# Design review: a minibinder for L-2,4-diaminobutyric acid acetyltransferase

The target is L-2,4-diaminobutyric acid acetyltransferase from Alcaligenaceae.

Target sequence: MTTNNKEEVASRTSAQPANKTQPVLRAPNLDDAKAVHALIAASPPLDVNSVYVYLLLSHHFTDTCVVAELDNEVVGFVSAYVPPKTPDVLFVWQVAVHERGRGLGLGKSMLQEILQRPGLQNIRFVETTVGPDNAASRGMFASLARKAGTEINETALFEGHHFGEQAHEDERLLRIGPFTEK

Starting binder sequence: QYFTNEEDFIKWLVKKFKENGKSKPTKEIIRDWVKKNMDPEIDEEDLELYAKFYEEYAEEKAKRQ

Here is the predicted structure of the unmutated complex.
């Protein structure tokens, strides 16, 4: 028996993660854009953007985006950015979790991973938009605010008429902050 | 824009409400489902928020079914 052969086989076998083990969270790269686009397209009611948008995010915005990978498959994605006019805000654009990634707390852990990055320690508010009936997202954002000892607020932002002729529900602004640490 | 397990939780809660003869499921039942499907680190204070917020919504949905 050669130790090298068993270790190589064990390495390949051990690269297959156990069910409910935490996915790997990492910044996206260009090779992720197709898989990310497919995840968003499978996640109604999220607006589906072109693959080109996900290439731009994976090129210009890697420091504020995250991919969750499980079994070499993209099972989670956050697109986010720091608005130029509000440099202490992280605006979360889209959050998607694949069915295989459910029950792992990925919505929260992906956001936490972004906020722990060295370049984002000056962020004092996290913002996103949610449809009027998105109770789970509100609950998750409220949980984050409570655990951080801060506030959550909801206001109008993008109303249905802003989408023009496209039938679209309101996208209401949720804001958590201020964060006082760091 | 945020995608979540919202529809799955609401469907499950409505089902449990109907199965329990239109009485509310226990907090333990809700906690177990949320831990398994949404937030494995839910605590009692978050559970109170989830239970209050979703139960009223699910009760209205169940009455319309």
């Amino acid at each position: 028996m050669t130790t090298n052969n068993k270790e190589e086989v064990a390495s390949r076998t051990s690269a297959q993660p156990a069910n409910k083990t935490q996915p790997v969270l990492r910044a996206p790269n260009l090779d992720d854009a197709k898989a990310v686009h497919a995840l968003i397209a499978a996640s109604p009611p999220l607006d589906v953007n072109s693959v080109y948008v996900y290439l731009l995010l994976s090129h210009h915005f890697t420091d504020t985006c995250v991919v969750a990978e499980l079994d070499n498959e993209v099972v989670g994605f956050v697109s986010a950015y720091v608005p130029p006019k509000t440099p202490d805000v992280l605006f979360v654009w889209q959050v998607a979790v694949h069915e295989r990634g459910r029950g792992l707390g990925l919505g929260k852990s992906m956001l936490q991973e972004i906020l722990q990055r060295p370049g984002l320690q000056n962020i004092r508010f996290v913002e996103t938009t949610v449809g009027p009936d998105n109770a789970a997202s509100r609950g998750m954002f409220a949980s984050l605010a409570r655990k951080a000892g801060t506030e959550i607020n909801e206001t109008a932002l993008f109303e249905g008429h802003h989408f023009g002729e496209q039938a679209h529900e309101d996208e209401r602004l949720l804001r958590i902050g201020p964060f006082t640490e760091k | 824009q945020y995608f979540t397990n919202e529809e799955d939780f609401i469907k499950w809660l409505v089902k449990k409400f109907k199965e329990n003869g239109k009485s509310k499921p226990t907090k333990e039942i809700i906690r177990d489902w949320v831990k398994k499907n949404m937030d494995p680190e839910i605590d009692e204070e978050d559970l109170e928020l989830y239970a209050k917020f979703y139960e009223e919504y699910a009760e209205e949905k169940a009455k319309r079914q």

All structures, and the effects of all mutations, are inferred from computational predictions rather than measured.

## The binder's N-terminus and the loop into helix 3

The first variant makes F3->R, K36->Y, D46->N and F53->Y in the starting binder. Basically, these mutations push predicted binding downward. In the parent sequence, binder F3 rests against target S43, P44 and L46, while binder D46 forms salt bridges with target R146 and K147. Putting a charge on the first patch or removing one from the second could be costly, but the model cannot place this variant reliably. The parent sequence stays.

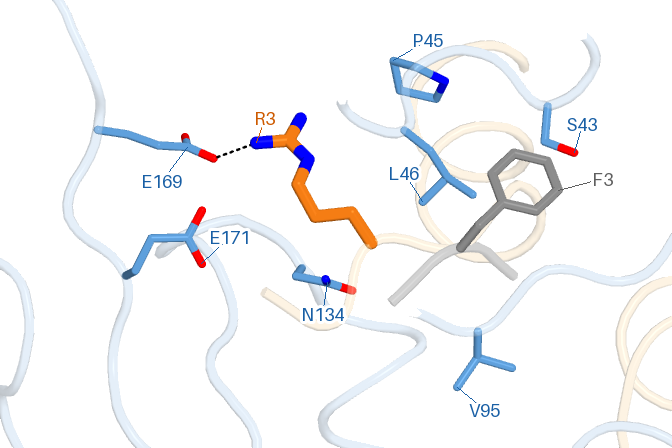
F3->R near target S43, L46 and V95, with the old side chain in gray, the new one in orange and target residues in blue. These views use one predicted model apiece and draw its polar contacts as dashes; the discussion ignores those that don't recur across predictions.

The next variant combines Q1->M, M38->I, P40->K and D43->E. From what the model says, the combination likely diminishes binding, and it is not kept. Binder Q1 hydrogen-bonds to target D47 and Q94, and methionine lacks its side-chain amide. With no dependable structure for the variant, however, the loss cannot be assigned to any one mutation.

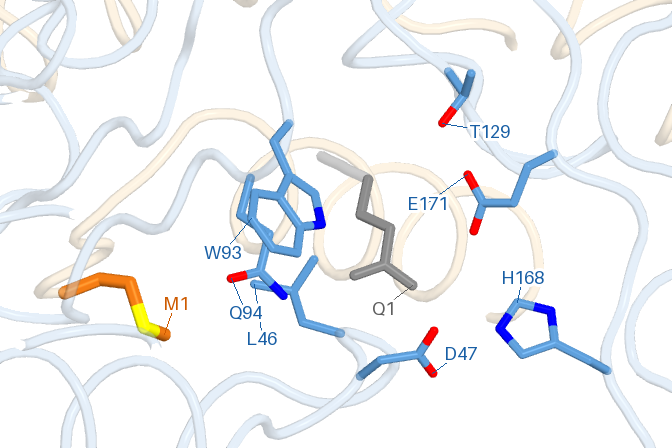
Q1->M near target D47, W93 and Q94, with the variant overlaid on the parent's pose.

For E6->T with E41->I, the predicted consequence is that binding worsens. Binder E6 lies against target N134 and A136 and hydrogen-bonds to the backbone of A135, whereas binder E41 only grazes target K147. Threonine may be too short to make the same hydrogen bond, though the new placement is too uncertain to tell. Both mutations are dropped.

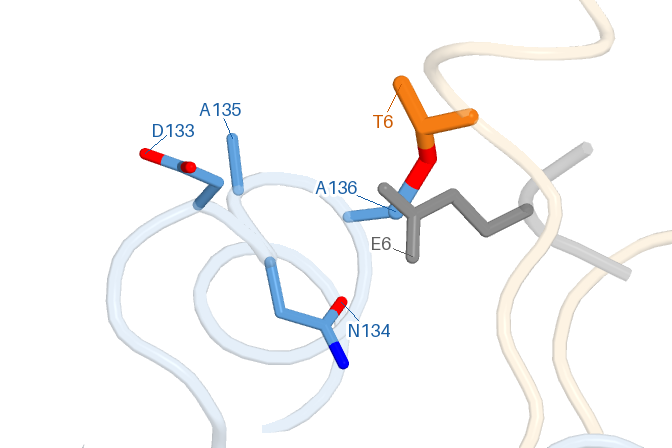
E6->T beside target N134, A135 and A136.

Carrying E41->Y and D46->L, the binder is expected to bind worse than the parent sequence, which stays. Leucine can neither hydrogen-bond through its side chain to target S143 nor pair with target R146 and K147, as binder D46 does. No reliable complex emerges, but the result agrees with the earlier variant that removed this charge.

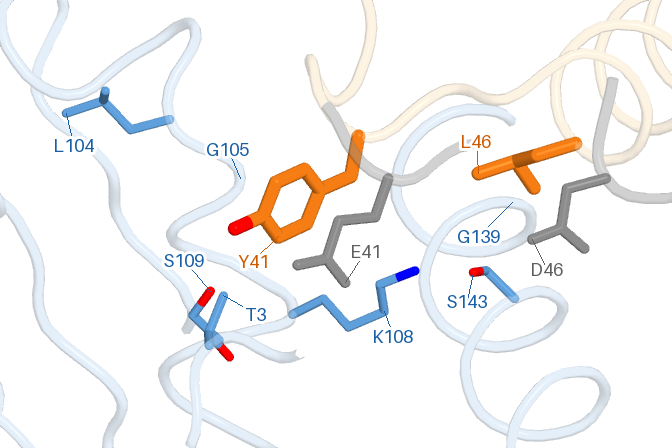
E41->Y and D46->L, with target L104, G105, K108 and S143.

Given Q1->Y and K36->S, predicted binding to the target rises. The binder shifts, and its Y1 keeps none of the glutamine's steady contacts, while its S36 merely brushes target R102 and G103. Binder Y2 and E6 lose some packing, but binder Y50 gains a hydrogen bond to the backbone of target M140. Better seating of helix 3 may outweigh the losses at the N-terminus. This variant becomes the parent sequence.

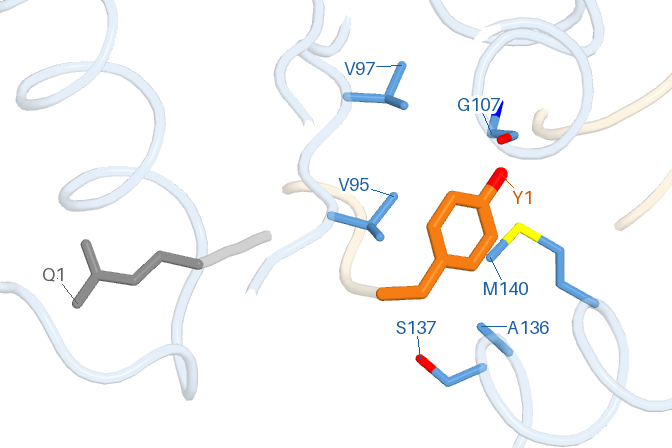
Q1->Y with target V95, V97 and M140, the old binder overlaid on the new pose.

Basically, P40->K with L49->I pushes computed binding sharply downward. In the parent sequence, binder P40 sits against target G103 and L104, and binder L49 against target A142 and R146. Isoleucine branches closer to the backbone than leucine and may fit poorly between the facing helices, while losing proline may loosen the loop. The variant has no trustworthy placement to separate these ideas, and it is set aside.

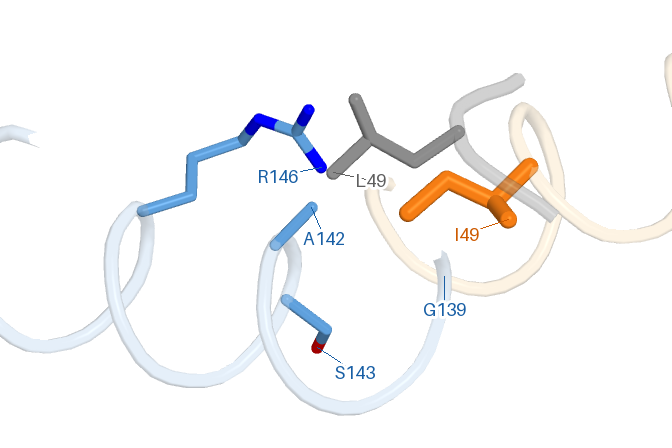
L49->I facing target A142, S143 and R146.

Next come I10->N, V14->I, M38->I and P40->K. From what the model says, this set likely enhances binding, and all four are carried forward. Binder positions 10 and 14 make no lasting target contact before or after. In a shifted pose, binder I38 keeps the backbone hydrogen bond to target G105 and adds one to L104, giving up methionine's contact with A136. Binder K40 pairs its backbone with that of target G103, plausibly helped by the backbone NH that proline lacks.

Binder Y1 also gains hydrogen bonds to target D47 and T128, and binder T4 to target V97, so the loop cannot take sole credit.

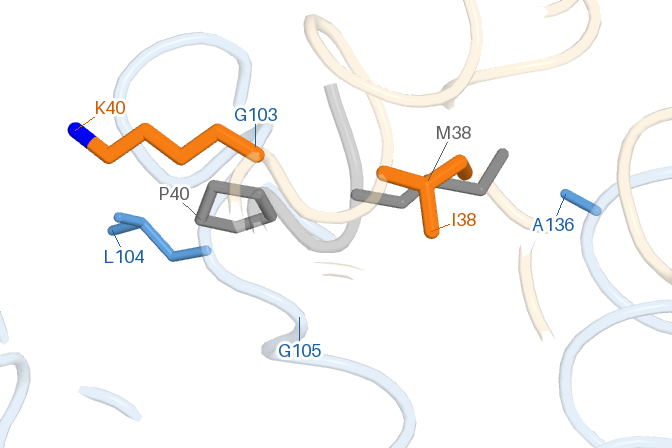
M38->I and P40->K, with target G103, L104, G105 and A136.

## The aromatic face of helix 3 and the N-terminal segment

With Y2->N and F53->Y, the prediction is that binding holds. Binder N2 still touches target P45 and L46, and hydrogen-bonds to N134 where tyrosine packed. Binder Y53 covers target A135, R138 and G139 just as phenylalanine does, suggesting that the ring does the work and the hydroxyl is tolerated. The parent sequence is unchanged.

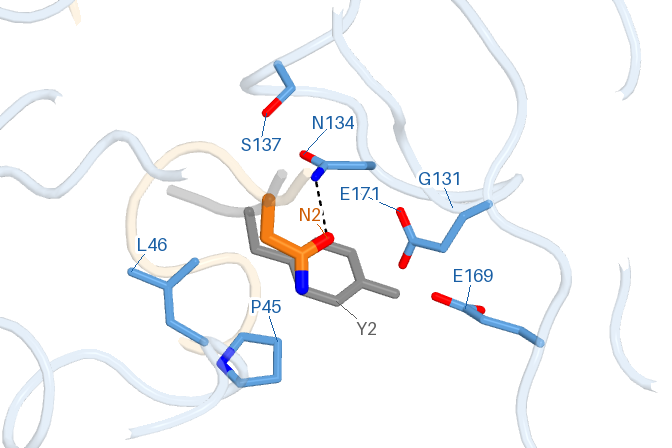
Y2->N near target P45, L46 and N134.

Carrying D46->L and Y50->F, the binder is predicted to bind far worse than the parent sequence. There, binder D46 pairs with target K108 and R146 and hydrogen-bonds to S143. Binder Y50 lies over target A136, G139 and M140 and hydrogen-bonds to the M140 backbone. Both mutations strip polar groups from this patch, which may be why the model finds no convincing complex. Neither is kept.

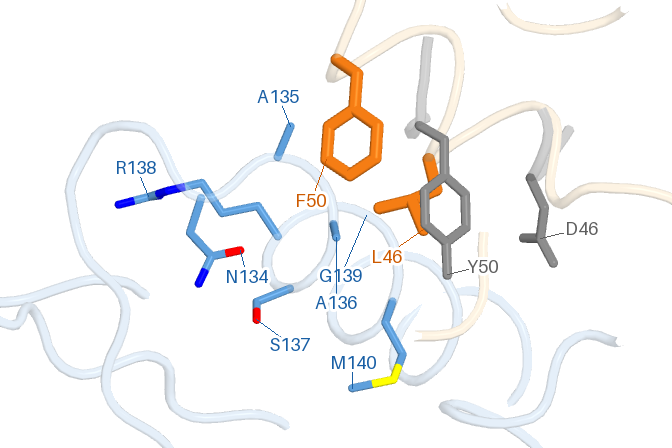
Y50->F and D46->L overlaid on the parent's pose, with target A136, G139 and M140.

Modelled binding, given Y2->K and Y54->F, stays level. Binder K2 retains contact with target P45 and L46 but not N134, and binder F54 covers target A135 and A136 as tyrosine did. These alanines seem to need only a nonpolar partner. Binder Y1 moves its backbone hydrogen bond from target T128 to E171, and binder N5 loses its bond to target R102. The parent sequence stays.

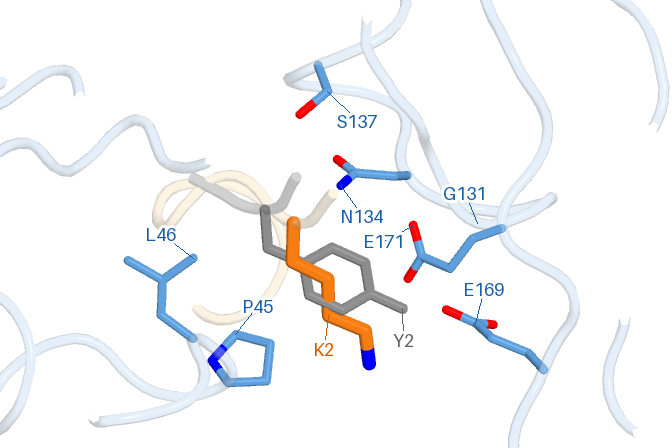
Y2->K near target P45, L46 and N134.

Basically, T4->L with D8->Y moves predicted binding neither up nor down, and the pair is not adopted. Binder L4 touches target V97 and A136 but loses threonine's hydrogen bond to the V97 backbone. Binder Y8 leans on target R102 in place of a salt bridge. Either the new packing offsets the lost polar contacts, or this region contributes little.

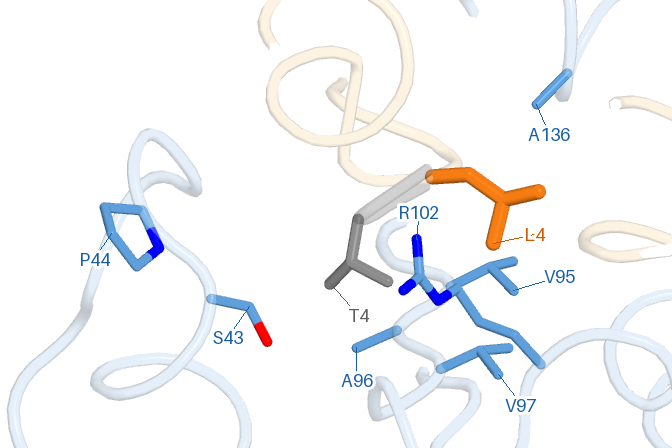
T4->L with target S43, A96, V97 and A136.

From what the model says, Y2->H with S36->E likely strengthens binding. Neither new side chain explains this directly: binder H2 gives up tyrosine's contacts with target P45, L46 and N134, and binder E36 only skims target R102 and G103. The pose shifts, and binder Y1 and T4 lose hydrogen bonds to the target. Meanwhile binder F53 reaches target A142, and binder K61 forms a salt bridge with target D133. Helix 3 again appears to benefit as the N-terminus lets go. This becomes the parent sequence.

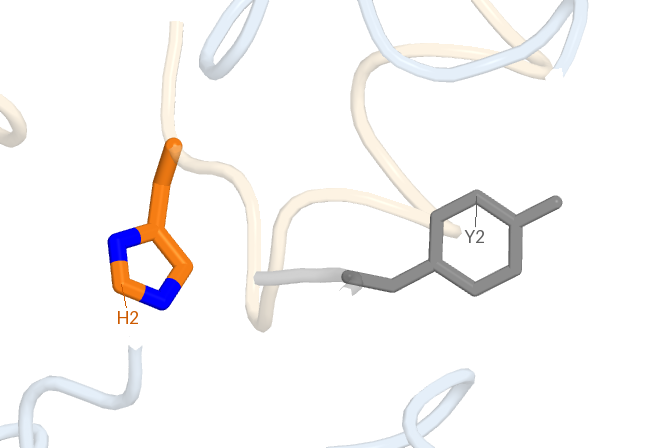
Y2->H with the old binder overlaid on the new pose, and no target residue near enough to draw.

## Helix 3 and the margins of the interface

For K16->D with Y54->F, the computed consequence is weaker binding. Binder position 16 has no steady target contact in either form, and binder F54 touches target A136 as well as A135. The binder moves, its N-terminus returns to target L46, W93 and V95, and its K61 loses the salt bridge to target D133. Since Y54->F appeared earlier in a neutral variant, the cause may be K16->D or the changed background. The pair is discarded.

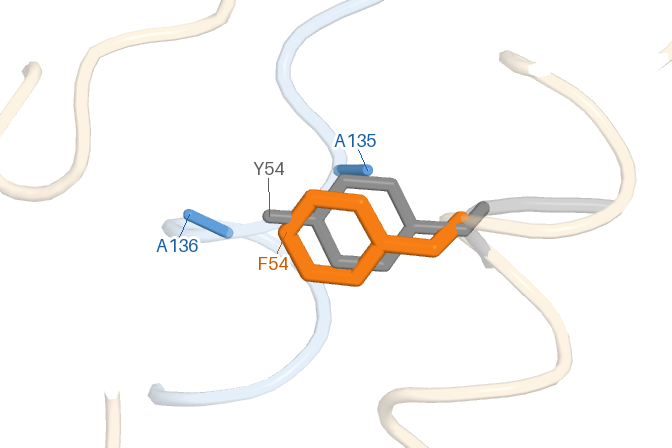
Y54->F beside target A135 and A136.

Carrying E45->H, L49->A, Y50->K and F53->V, the binder is expected to bind much worse than the parent sequence, and the model cannot settle on a placement. The mutations remove the acid that binder position 45 offers target R146, shrink the side chains covering target A142, and put a charge where a ring lay over target G139. Any of these could be damaging, and none is kept.

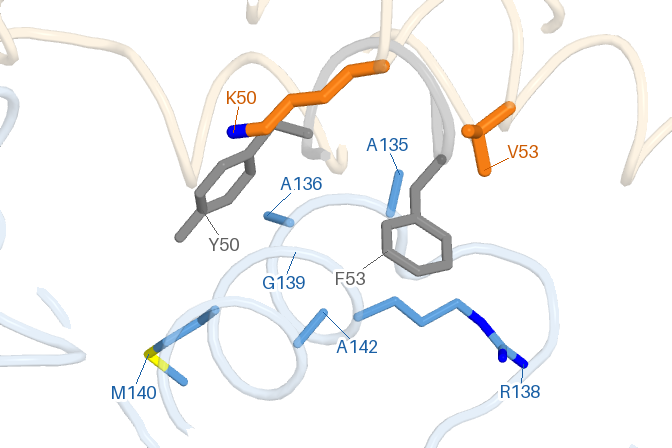
Y50->K and F53->V overlaid on the parent's pose, with target A135, G139, M140 and A142.

Predicted binding, given T4->K and E7->A, stays level. Binder position 4 makes only glancing contact with target R102 as either threonine or lysine, and position 7 has no steady partner. Charge changes seem to matter little at these peripheral positions. The parent sequence is retained.

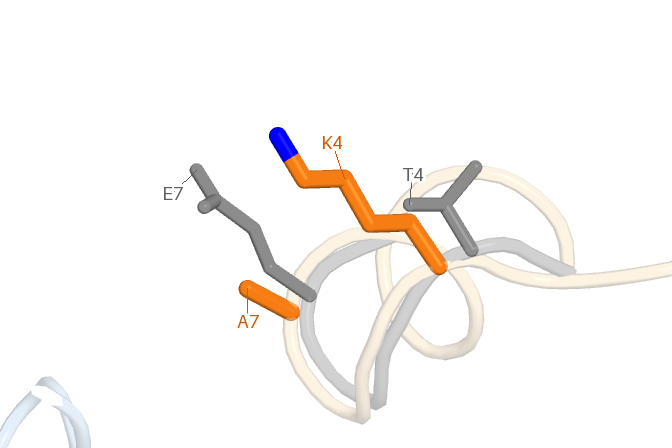
T4->K and E7->A, with no target residue close enough to show.

Basically, E45->Y with F53->E drives modelled binding steeply downward, leaving no reliable complex. Tyrosine cannot replace the salt bridge from binder E45 to target R146. Glutamate at binder position 53 might seem a match for target R138, but it removes a ring that also covers target A135, G139 and A142, a surface probably ill suited to a charge. Both mutations are rejected.

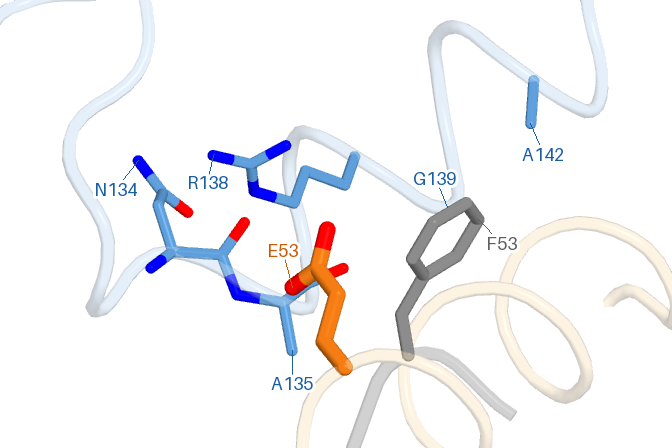
F53->E overlaid on the parent's pose, with target A135, R138, G139 and A142.

From what the model says, K40->A with L49->I likely diminishes binding greatly, so the parent sequence stays. The local contacts hardly explain it: binder A40 keeps its backbone hydrogen bond to target G103, though it no longer packs there, and binder I49 still meets target A142 and R146. The binder shifts, however, losing the packing of its D46 on target S143 and its F53 on target A142, along with its K61 salt bridge. Both variants containing L49->I fare very poorly, which casts suspicion on isoleucine, but both also alter position 40.

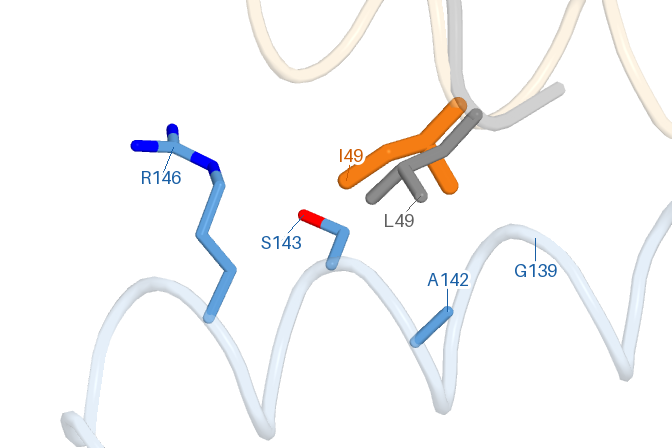
L49->I with target G139, A142, S143 and R146.

With E36->R, D39->E, E45->D and Y50->E, the prediction is that binding worsens greatly, and the binder's position becomes uncertain. Glutamate at binder position 50 removes the ring covering target A136, G139 and M140, a plausible main cause. The shorter acid at binder position 45 may also reach target R146 less well. These effects cannot be separated, and the set is not kept.

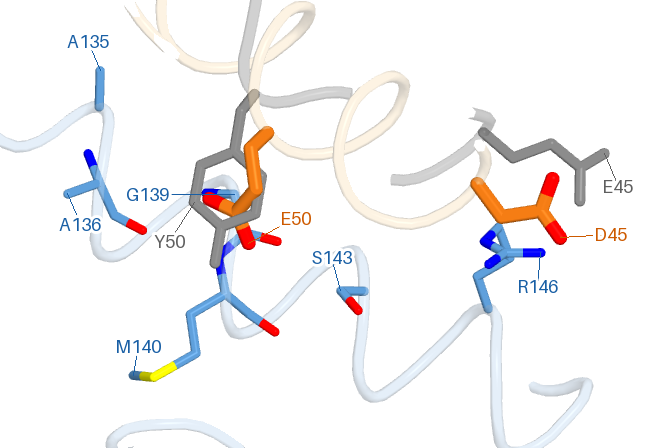
Y50->E and E45->D overlaid on the parent's pose, with target A136, G139, M140 and R146.

## The interface as a whole

The best design carries Q1->Y, Y2->H, I10->N, V14->I, K36->E, M38->I and P40->K. It is predicted to bind far better than the starting binder, with a confidently modelled interface.

Best binder sequence: YHFTNEEDFNKWLIKKFKENGKSKPTKEIIRDWVKENIDKEIDEEDLELYAKFYEEYAEEKAKRQ

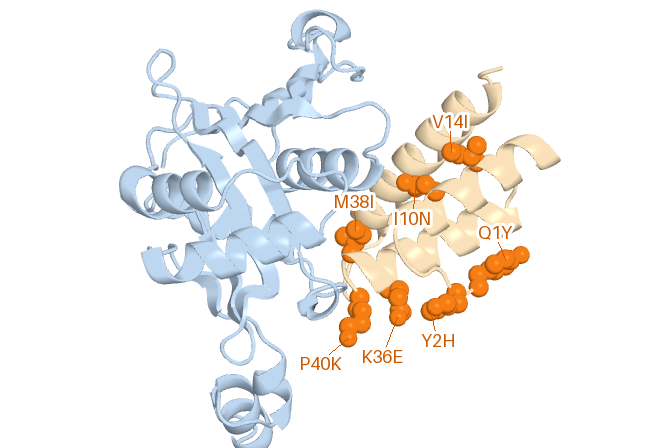
The whole final complex, with the target in pale blue, the binder in pale orange and side chains that differ from the start as orange spheres.

The predictions favor a binder helix that lays large side chains over the target's small A135, A136, G139 and A142. That means leucine at binder position 49, tyrosine at 50 with its hydrogen bond to the target M140 backbone, and aromatic rings at 53 and 54. Beside this face, they favor acids at binder positions 43, 45 and 46 to meet the basic cluster of target K108, R146 and K147, with binder D46 also bonding to target S143. At the far end of the helix, binder Y57 and K61 engage target D133.

Binder residues 37 to 40 hold the target's R102 to G105 loop largely through backbone hydrogen bonds, with isoleucine at 38 and lysine at 40 in the favored design. Contacts from the binder's N-terminus appear dispensable, and every retained mutation lies outside helix 3.

Because the mutations came in groups, their individual roles remain inferences. On that footing, the predictions argue against neutralizing binder E45 or D46, shrinking L49 or changing it to isoleucine, and replacing the ring at 50 or 53 with a small or charged side chain.